# Shaping a minibinder against a Streptomyces oceani acetyltransferase

A tryptophan on a helix, flanked by small alanine and serine side chains, is the landmark of this site on the ribosomal-protein-alanine acetyltransferase of Streptomyces oceani. Two more tryptophans and several arginines lie nearby. The binder is an 87-residue miniprotein.

Target: MRWWHIEPVVRLEGAVFPDDAWSAGMFWSELAHARGPRATRRYLVAHTTEGELAGYGGLVATDRTGDIQTLGVLPAHRRTGLGARLLDALLCAATRDFDCHEVLLEVRVDNAAARRLYERFGFVPIGVRRGYYQPGNIDALVMRNERPDTRPQRHQTDQRTTTD

Starting binder: SPERISLRVTKIEREKIDRIVEVLREAGYNVNDLSEGDNYVVEAIKEDEEGNVSQGVLVYLEDDDVVVEGLVSSEIAEEIVEILEEN

The two are predicted to dock like this:
Amino acid sequence: MRWWHIEPVVRLEGAVFPDDAWSAGMFWSELAHARGPRATRRYLVAHTTEGELAGYGGLVATDRTGDIQTLGVLPAHRRTGLGARLLDALLCAATRDFDCHEVLLEVRVDNAAARRLYERFGFVPIGVRRGYYQPGNIDALVMRNERPDTRPQRHQTDQRTTTD
Amino acid sequence: SPERISLRVTKIEREKIDRIVEVLREAGYNVNDLSEGDNYVVEAIKEDEEGNVSQGVLVYLEDDDVVVEGLVSSEIAEEIVEILEEN
Repeated sequence: MRWWHIEPVVRLEGAVFPDDAWSAGMFWSELAHARGPRATRRYLVAHTTEGELAGYGGLVATDRTGDIQTLGVLPAHRRTGLGARLLDALLCAATRDFDCHEVLLEVRVDNAAARRLYERFGFVPIGVRRGYYQPGNIDALVMRNERPDTRPQRHQTDQRTTTD
Repeated sequence: SPERISLRVTKIEREKIDRIVEVLREAGYNVNDLSEGDNYVVEAIKEDEEGNVSQGVLVYLEDDDVVVEGLVSSEIAEEIVEILEEN
């Protein structure tokens, strides 16, 4: 992700994360932390072969612990394996570029598709954050992958990722 | 009108970098110094009347190079180039 992706990504935040859209300033700050020899972030975008923005994701990595900050796939591009490809690339960066030994994330307890994806990648539930998502007072499931270097085969058959 | 800036300059005096940041601050950009240890990174963003980010720039060191990249006003772009080109 480069600075010129921020405006397109922000325009799509309402469609991907209707209740928790990030601001342009938040993305600028993440990109600033992704610069230099001591960078702590990795942000990725995915485009179709026609150049259409289809998804994006971001990782924070500090003290050999990674956190998947965001992982979004546009509704029109869901069920294509794109979410799995983005997650794989973020976990690859976590292990190879940041020497992470574990990766964590939060996910809505009602987002069964995302939970199944994360479980397939070796994430296991470790806790619940009550009322983490607002509005609606939705709990977050905290998940951890203790073997982020061990991933499923690169070819995926069917994946669901979303803010749903 | 806003202008895309993408500059990489080797072995610039730190004083010039500080002046670039001060130019941005004086022009009303919201400047945040995100530097840690030997990692120098500054972001500067500017909002329009509606509160949307209309301009933004990163100023950072990569090895011995200063990198300046983003979208700024033409006047600010010219000031940055003038500072970098001083003898």

All structures and binding effects here are computed, not measured, and may be mistaken.

The binder initially lays its strands across the target's helices, with I45 and L58 against the landmark, target W28. Mutations always refer to the binder, and each variant is built on the best design so far, called the incumbent.

Variant 1. For D38Q+G70W, the interface is predicted to be far weaker. Binder D38 had formed a salt bridge with target R38, while G70, on strand 5, only grazed target W3 and W28. The variant finds no reliable placement. Glutamine removes a charge and tryptophan may crowd the space above the glycine, but the two effects cannot be separated.

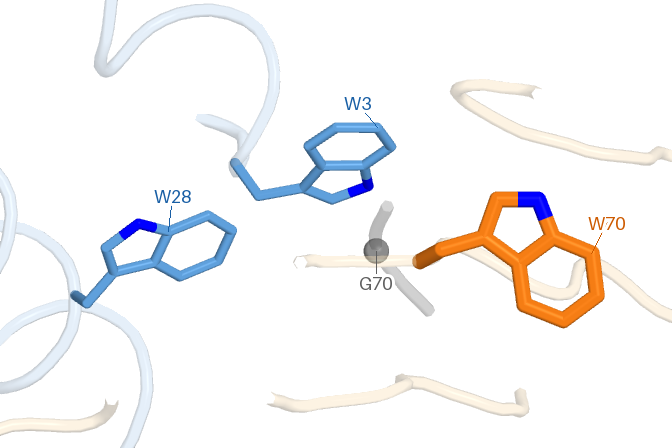
G70W beside target W3 and W28, with the old side chain gray, the new one orange and target residues blue. The close-ups each come from a single predicted structure, whose polar contacts are dashed; some don't hold up in repeat predictions, and the text doesn't count them.

Variant 2. After V57M+E69W, the binder is expected to hold the target far more loosely than the incumbent does. Binder V57, on strand 4, hardly reached target W28, but E69, on strand 5, paired with target R2 and R35 and rested against W3. No dependable binding mode emerges. Losing an acid between two arginines is the likelier cause.

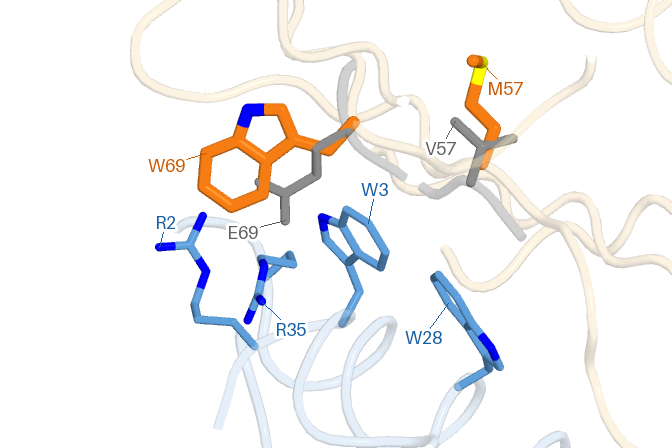
E69W and V57M laid onto the earlier pose, with target R2, W3, W28 and R35.

Variant 3. If the binder takes on D38R+L71R, its engagement will likely be enhanced. Loop position 38 gives up steady contact, and binder E36 takes over the salt bridge to target R38. On strand 5, arginine lies against target W3 as leucine did, and its long, cationic side chain suits an aromatic face. Binder E43 now packs against target W28 and A32, although it and N39 lose hydrogen bonds to the target backbone. Neither mutation can take sole credit, and both are carried forward.

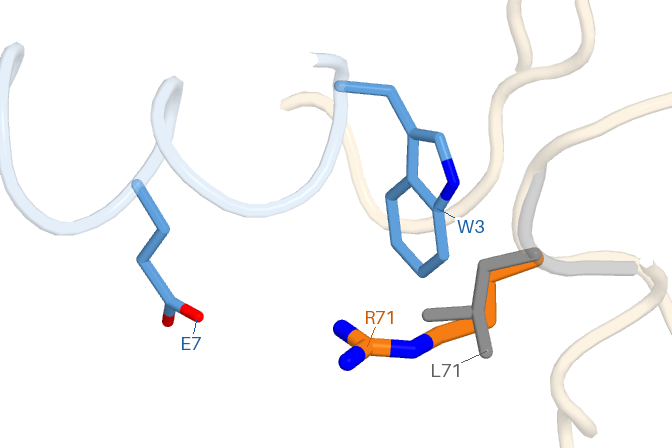
L71R with target W3 and E7.

Variant 4. Carrying E36V+E43Y, the binder forms a stronger predicted interaction than the incumbent. Valine at loop position 36 surrenders the salt bridge and just brushes target R38. Tyrosine 43, on strand 3, keeps the contacts with target W28 and A32 and adds S29, while binder E69 pairs again with target R35. A broad ring plausibly covers this largely nonpolar patch better than a carboxylate does. The variant becomes the incumbent.

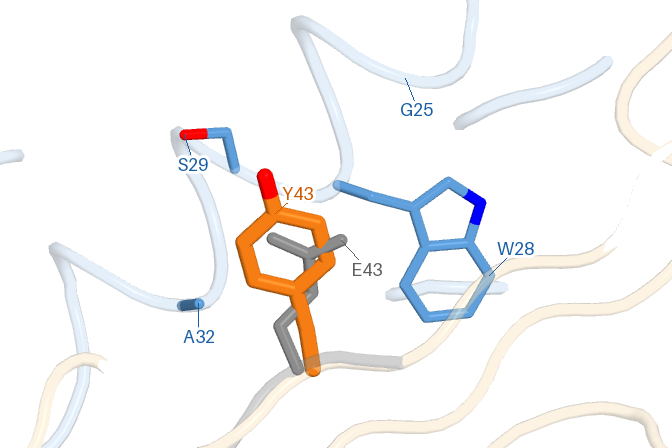
E43Y with target G25, W28, S29 and A32.

Variant 5. The predicted outcome for L58A+Y60L, compared with the incumbent, is a large loss. Both positions lie on strand 4, where L58 covered target W28, L31 and A32, and Y60 lay against target R35. The variant has no convincing docked position. Shrinking both side chains probably hollows out the interface.

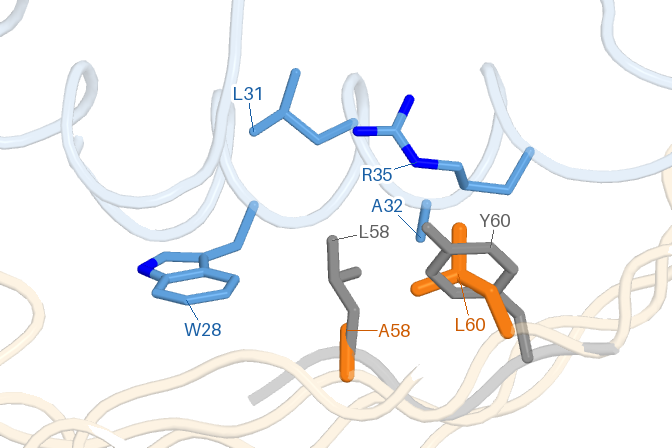
L58A and Y60L laid onto the earlier pose, with target W28, L31, A32 and R35.

Variant 6. The L34N+V41M pair is computed to be roughly neutral for affinity. Asparagine at loop position 34 loses target A32 and scarcely meets H33, while methionine 41, on strand 3, trades target A32 and R35 for R38. Binder L61 gains a backbone hydrogen bond to target G36 and contact with P37, and E62 replaces E69 as the partner of target R35. Gains and losses seem to cancel, and the incumbent stays.

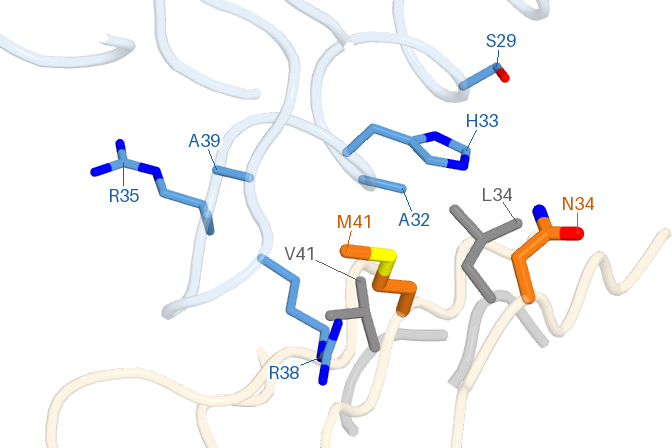
V41M and L34N with target S29, A32, H33, R35, R38 and A39.

Variant 7. For V53I+G70A, the modelled interface binds far worse. Loop residue 53 leaves target A24 and makes a backbone hydrogen bond to target E7, while alanine 70 grazes target W3 and W4. Binder L58 loses target W28 and L31, binder R4 loses target W3, and the binder's R38 approaches the like-charged R38 of the target. Two added methyl groups apparently unseat the central packing, though either could be responsible.

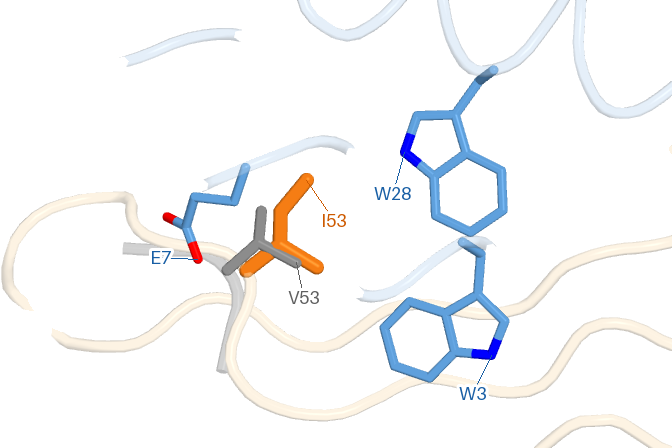
V53I with target W3, E7 and W28, the old binder laid onto the new pose.

Variant 8. After R4I+V41N+G56I+G70V, the binder's predicted grip is far looser, and its placement is uncertain. Binder R4, on strand 1, had packed against target W3 and W4, and V41 against target A32 and R35. Both glycines sat at the fringe of target W28. Branched side chains may not fit there, but four simultaneous changes leave the cause open.

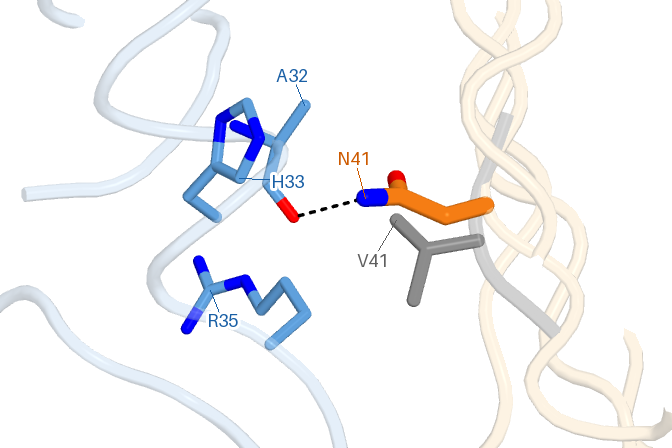
V41N with target A32, H33 and R35.

Variant 9. If the binder takes on R4K+L34R, its engagement will likely be preserved. Lysine 4 keeps target W3 but loses W4, and arginine 34 leaves target A32 and only skims H33. Binder L61 gains a backbone hydrogen bond to target G36, while E69 loses its bridge to target R35. Position 34 again looks tolerant, and the incumbent is retained.

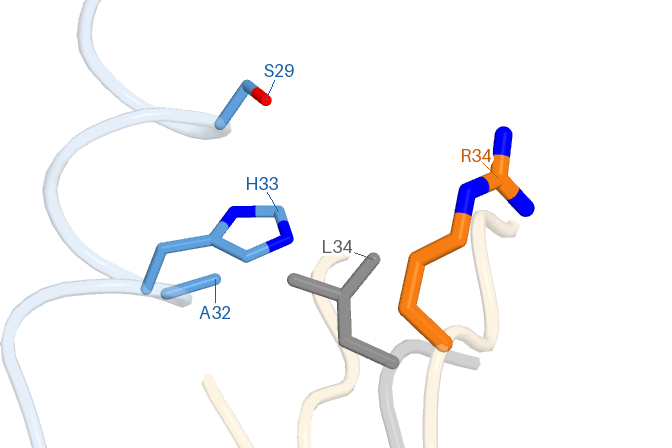
L34R with target S29, A32 and H33.

Variant 10. Carrying R4M+E69Y, the binder forms a far weaker computed interaction. Methionine 4 touches target W4 but no longer W3. Tyrosine 69 packs against target W3 and R35 but cannot replace the salt bridges. The binder shifts, its L34 moving from target A32 and H33 to G25 and S29. This suggests that the charges help hold it in register.

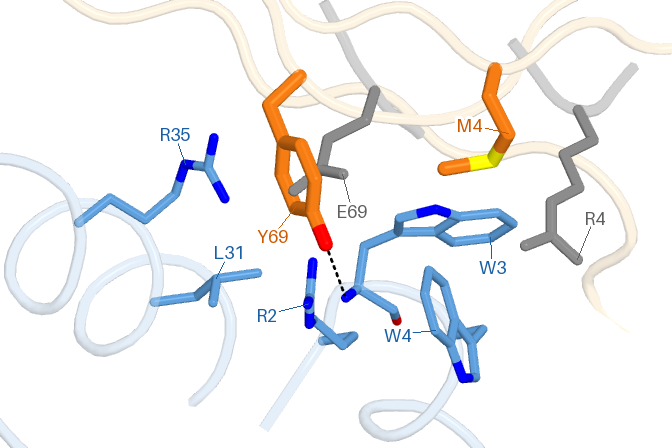
E69Y and R4M with target R2, W3, W4, L31 and R35.

Variant 11. The predicted outcome for V57T+E69H is a large loss against the incumbent, with no trustworthy docking arrangement. Threonine alters a position that hardly met target W28, while histidine removes the charge that paired with target R2 and R35. Polarity alone seems a poor substitute for the acid, although threonine may contribute.

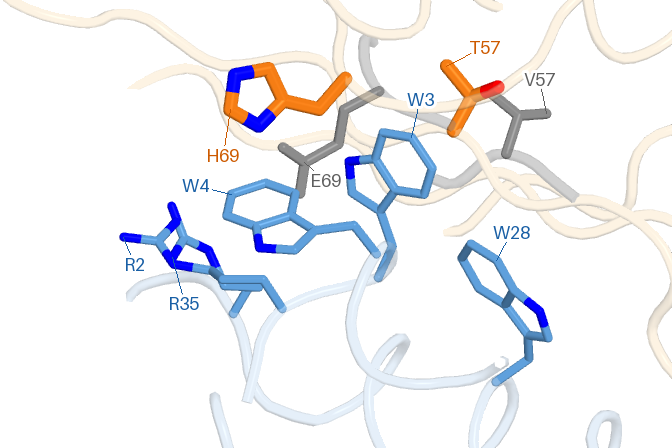
E69H and V57T with target R2, W3, W4, W28 and R35.

Variant 12. The Y43M+R71L pair reduces predicted affinity. Methionine 43 reaches the same target residues as tyrosine: W28, S29 and A32. Leucine 71 keeps target W3 but lacks the salt bridge to target E7 that arginine makes in this comparison. Binder N39 gains hydrogen bonds to the target backbone, and L34 loses target A32. The missing ring, the missing charge or both may explain the decline.

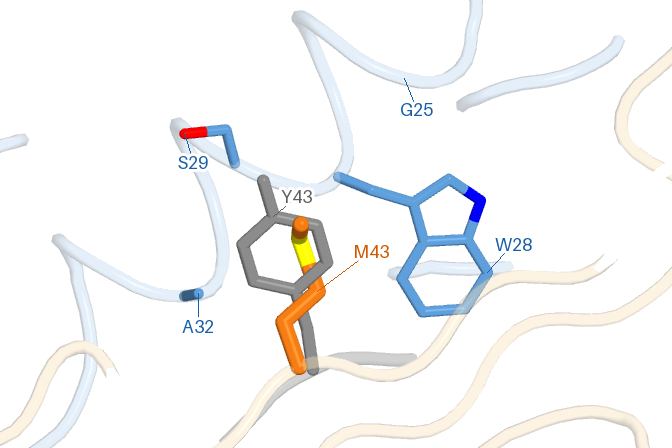
Y43M with target G25, W28, S29 and A32.

Variant 13. For R4H+V36G+Y60M+E69A, binding is predicted to be far worse, and no settled complex appears. Binder V36 had only brushed target R38, but the other mutations replace side chains engaged with target R2, W3, W4 and R35. Every replacement of E69 has accompanied a large loss, though always alongside other changes.

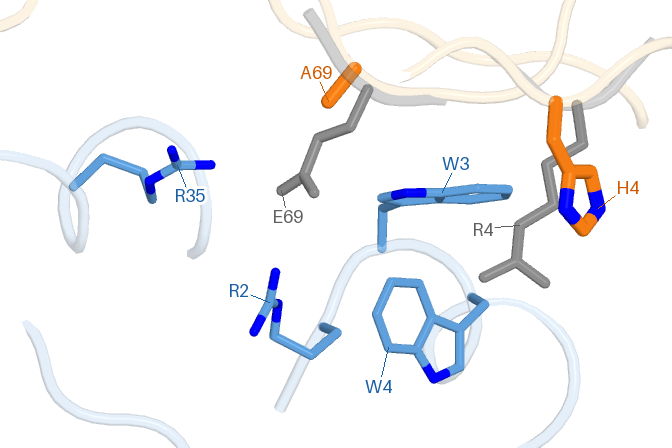
E69A and R4H with target R2, W3, W4 and R35.

Variant 14. After V31A+N39D+E47K+V57L, the binder is expected to hold on more tightly than the incumbent does. Positions 31 and 47, on strands 2 and 3, make no steady contact before or after, and position 57 still only grazes target W28. Aspartate at loop position 39 keeps the packing against target P37 and R38 and adds a salt bridge to R38, which binder V36 now also packs against. That charge pair is the most plausible source of the gain, despite binder L34 losing target A32 and E69 losing its bridge to target R35. All four mutations are carried forward.

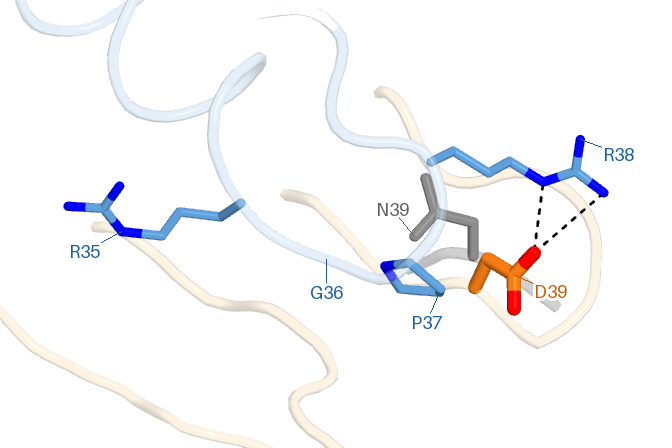
N39D with target R35, G36, P37 and R38.

Variant 15. If the binder takes on Y43I+R71F, its engagement will likely be impaired. Isoleucine 43 retains target W28 and A32 but misses S29, while phenylalanine 71 packs against target W3 as arginine did. As in variant 12, ring and charge are removed together, so their contributions remain entangled.

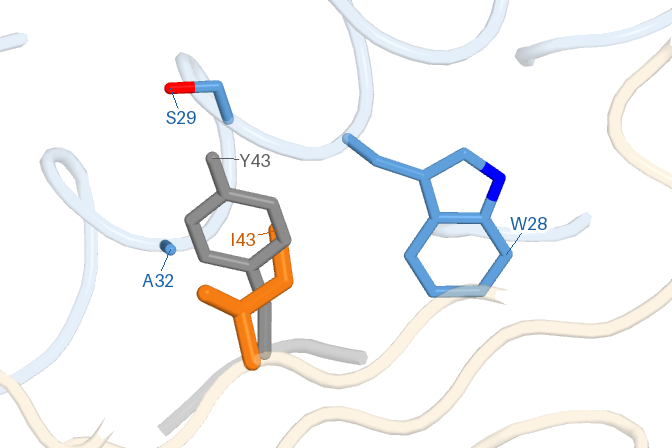
Y43I with target W28, S29 and A32.

The best design overall is variant 14, which carries V31A+E36V+D38R+N39D+E43Y+E47K+V57L+L71R. It is predicted to bind far better than the starting design, with a confidently modelled interface.

Final binder: SPERISLRVTKIEREKIDRIVEVLREAGYNANDLSVGRDYVVYAIKKDEEGNVSQGLLVYLEDDDVVVEGRVSSEIAEEIVEILEEN

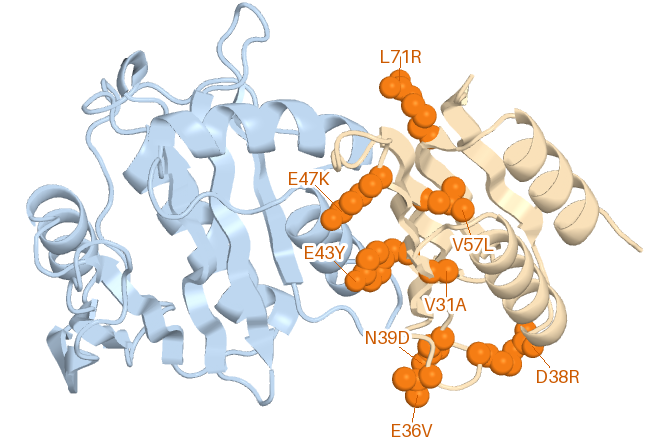
The final complex, with the target pale blue, the binder pale orange and side chains that differ from the start as orange spheres.

The predictions favor a nonpolar center bordered by matched charges. Binder Y43, I45 and L58 cover target W28, with the tyrosine extending over S29 and A32, while binder V41 and V53 rest on target A32 and A24. At the border, the models favor acids at binder positions 69 and 39, facing target R2 and R38, and a tyrosine at 60 against target R35. Target W3 suits long, basic side chains at binder positions 4 and 71, whereas position 34 accepts varied chemistry.

The changes to avoid are removing the acid at 69, shrinking 58 and 60 together, enlarging glycine 70, and replacing both Y43 and R71 with nonpolar residues. Each of these preferences is inferred from mutations made in combination.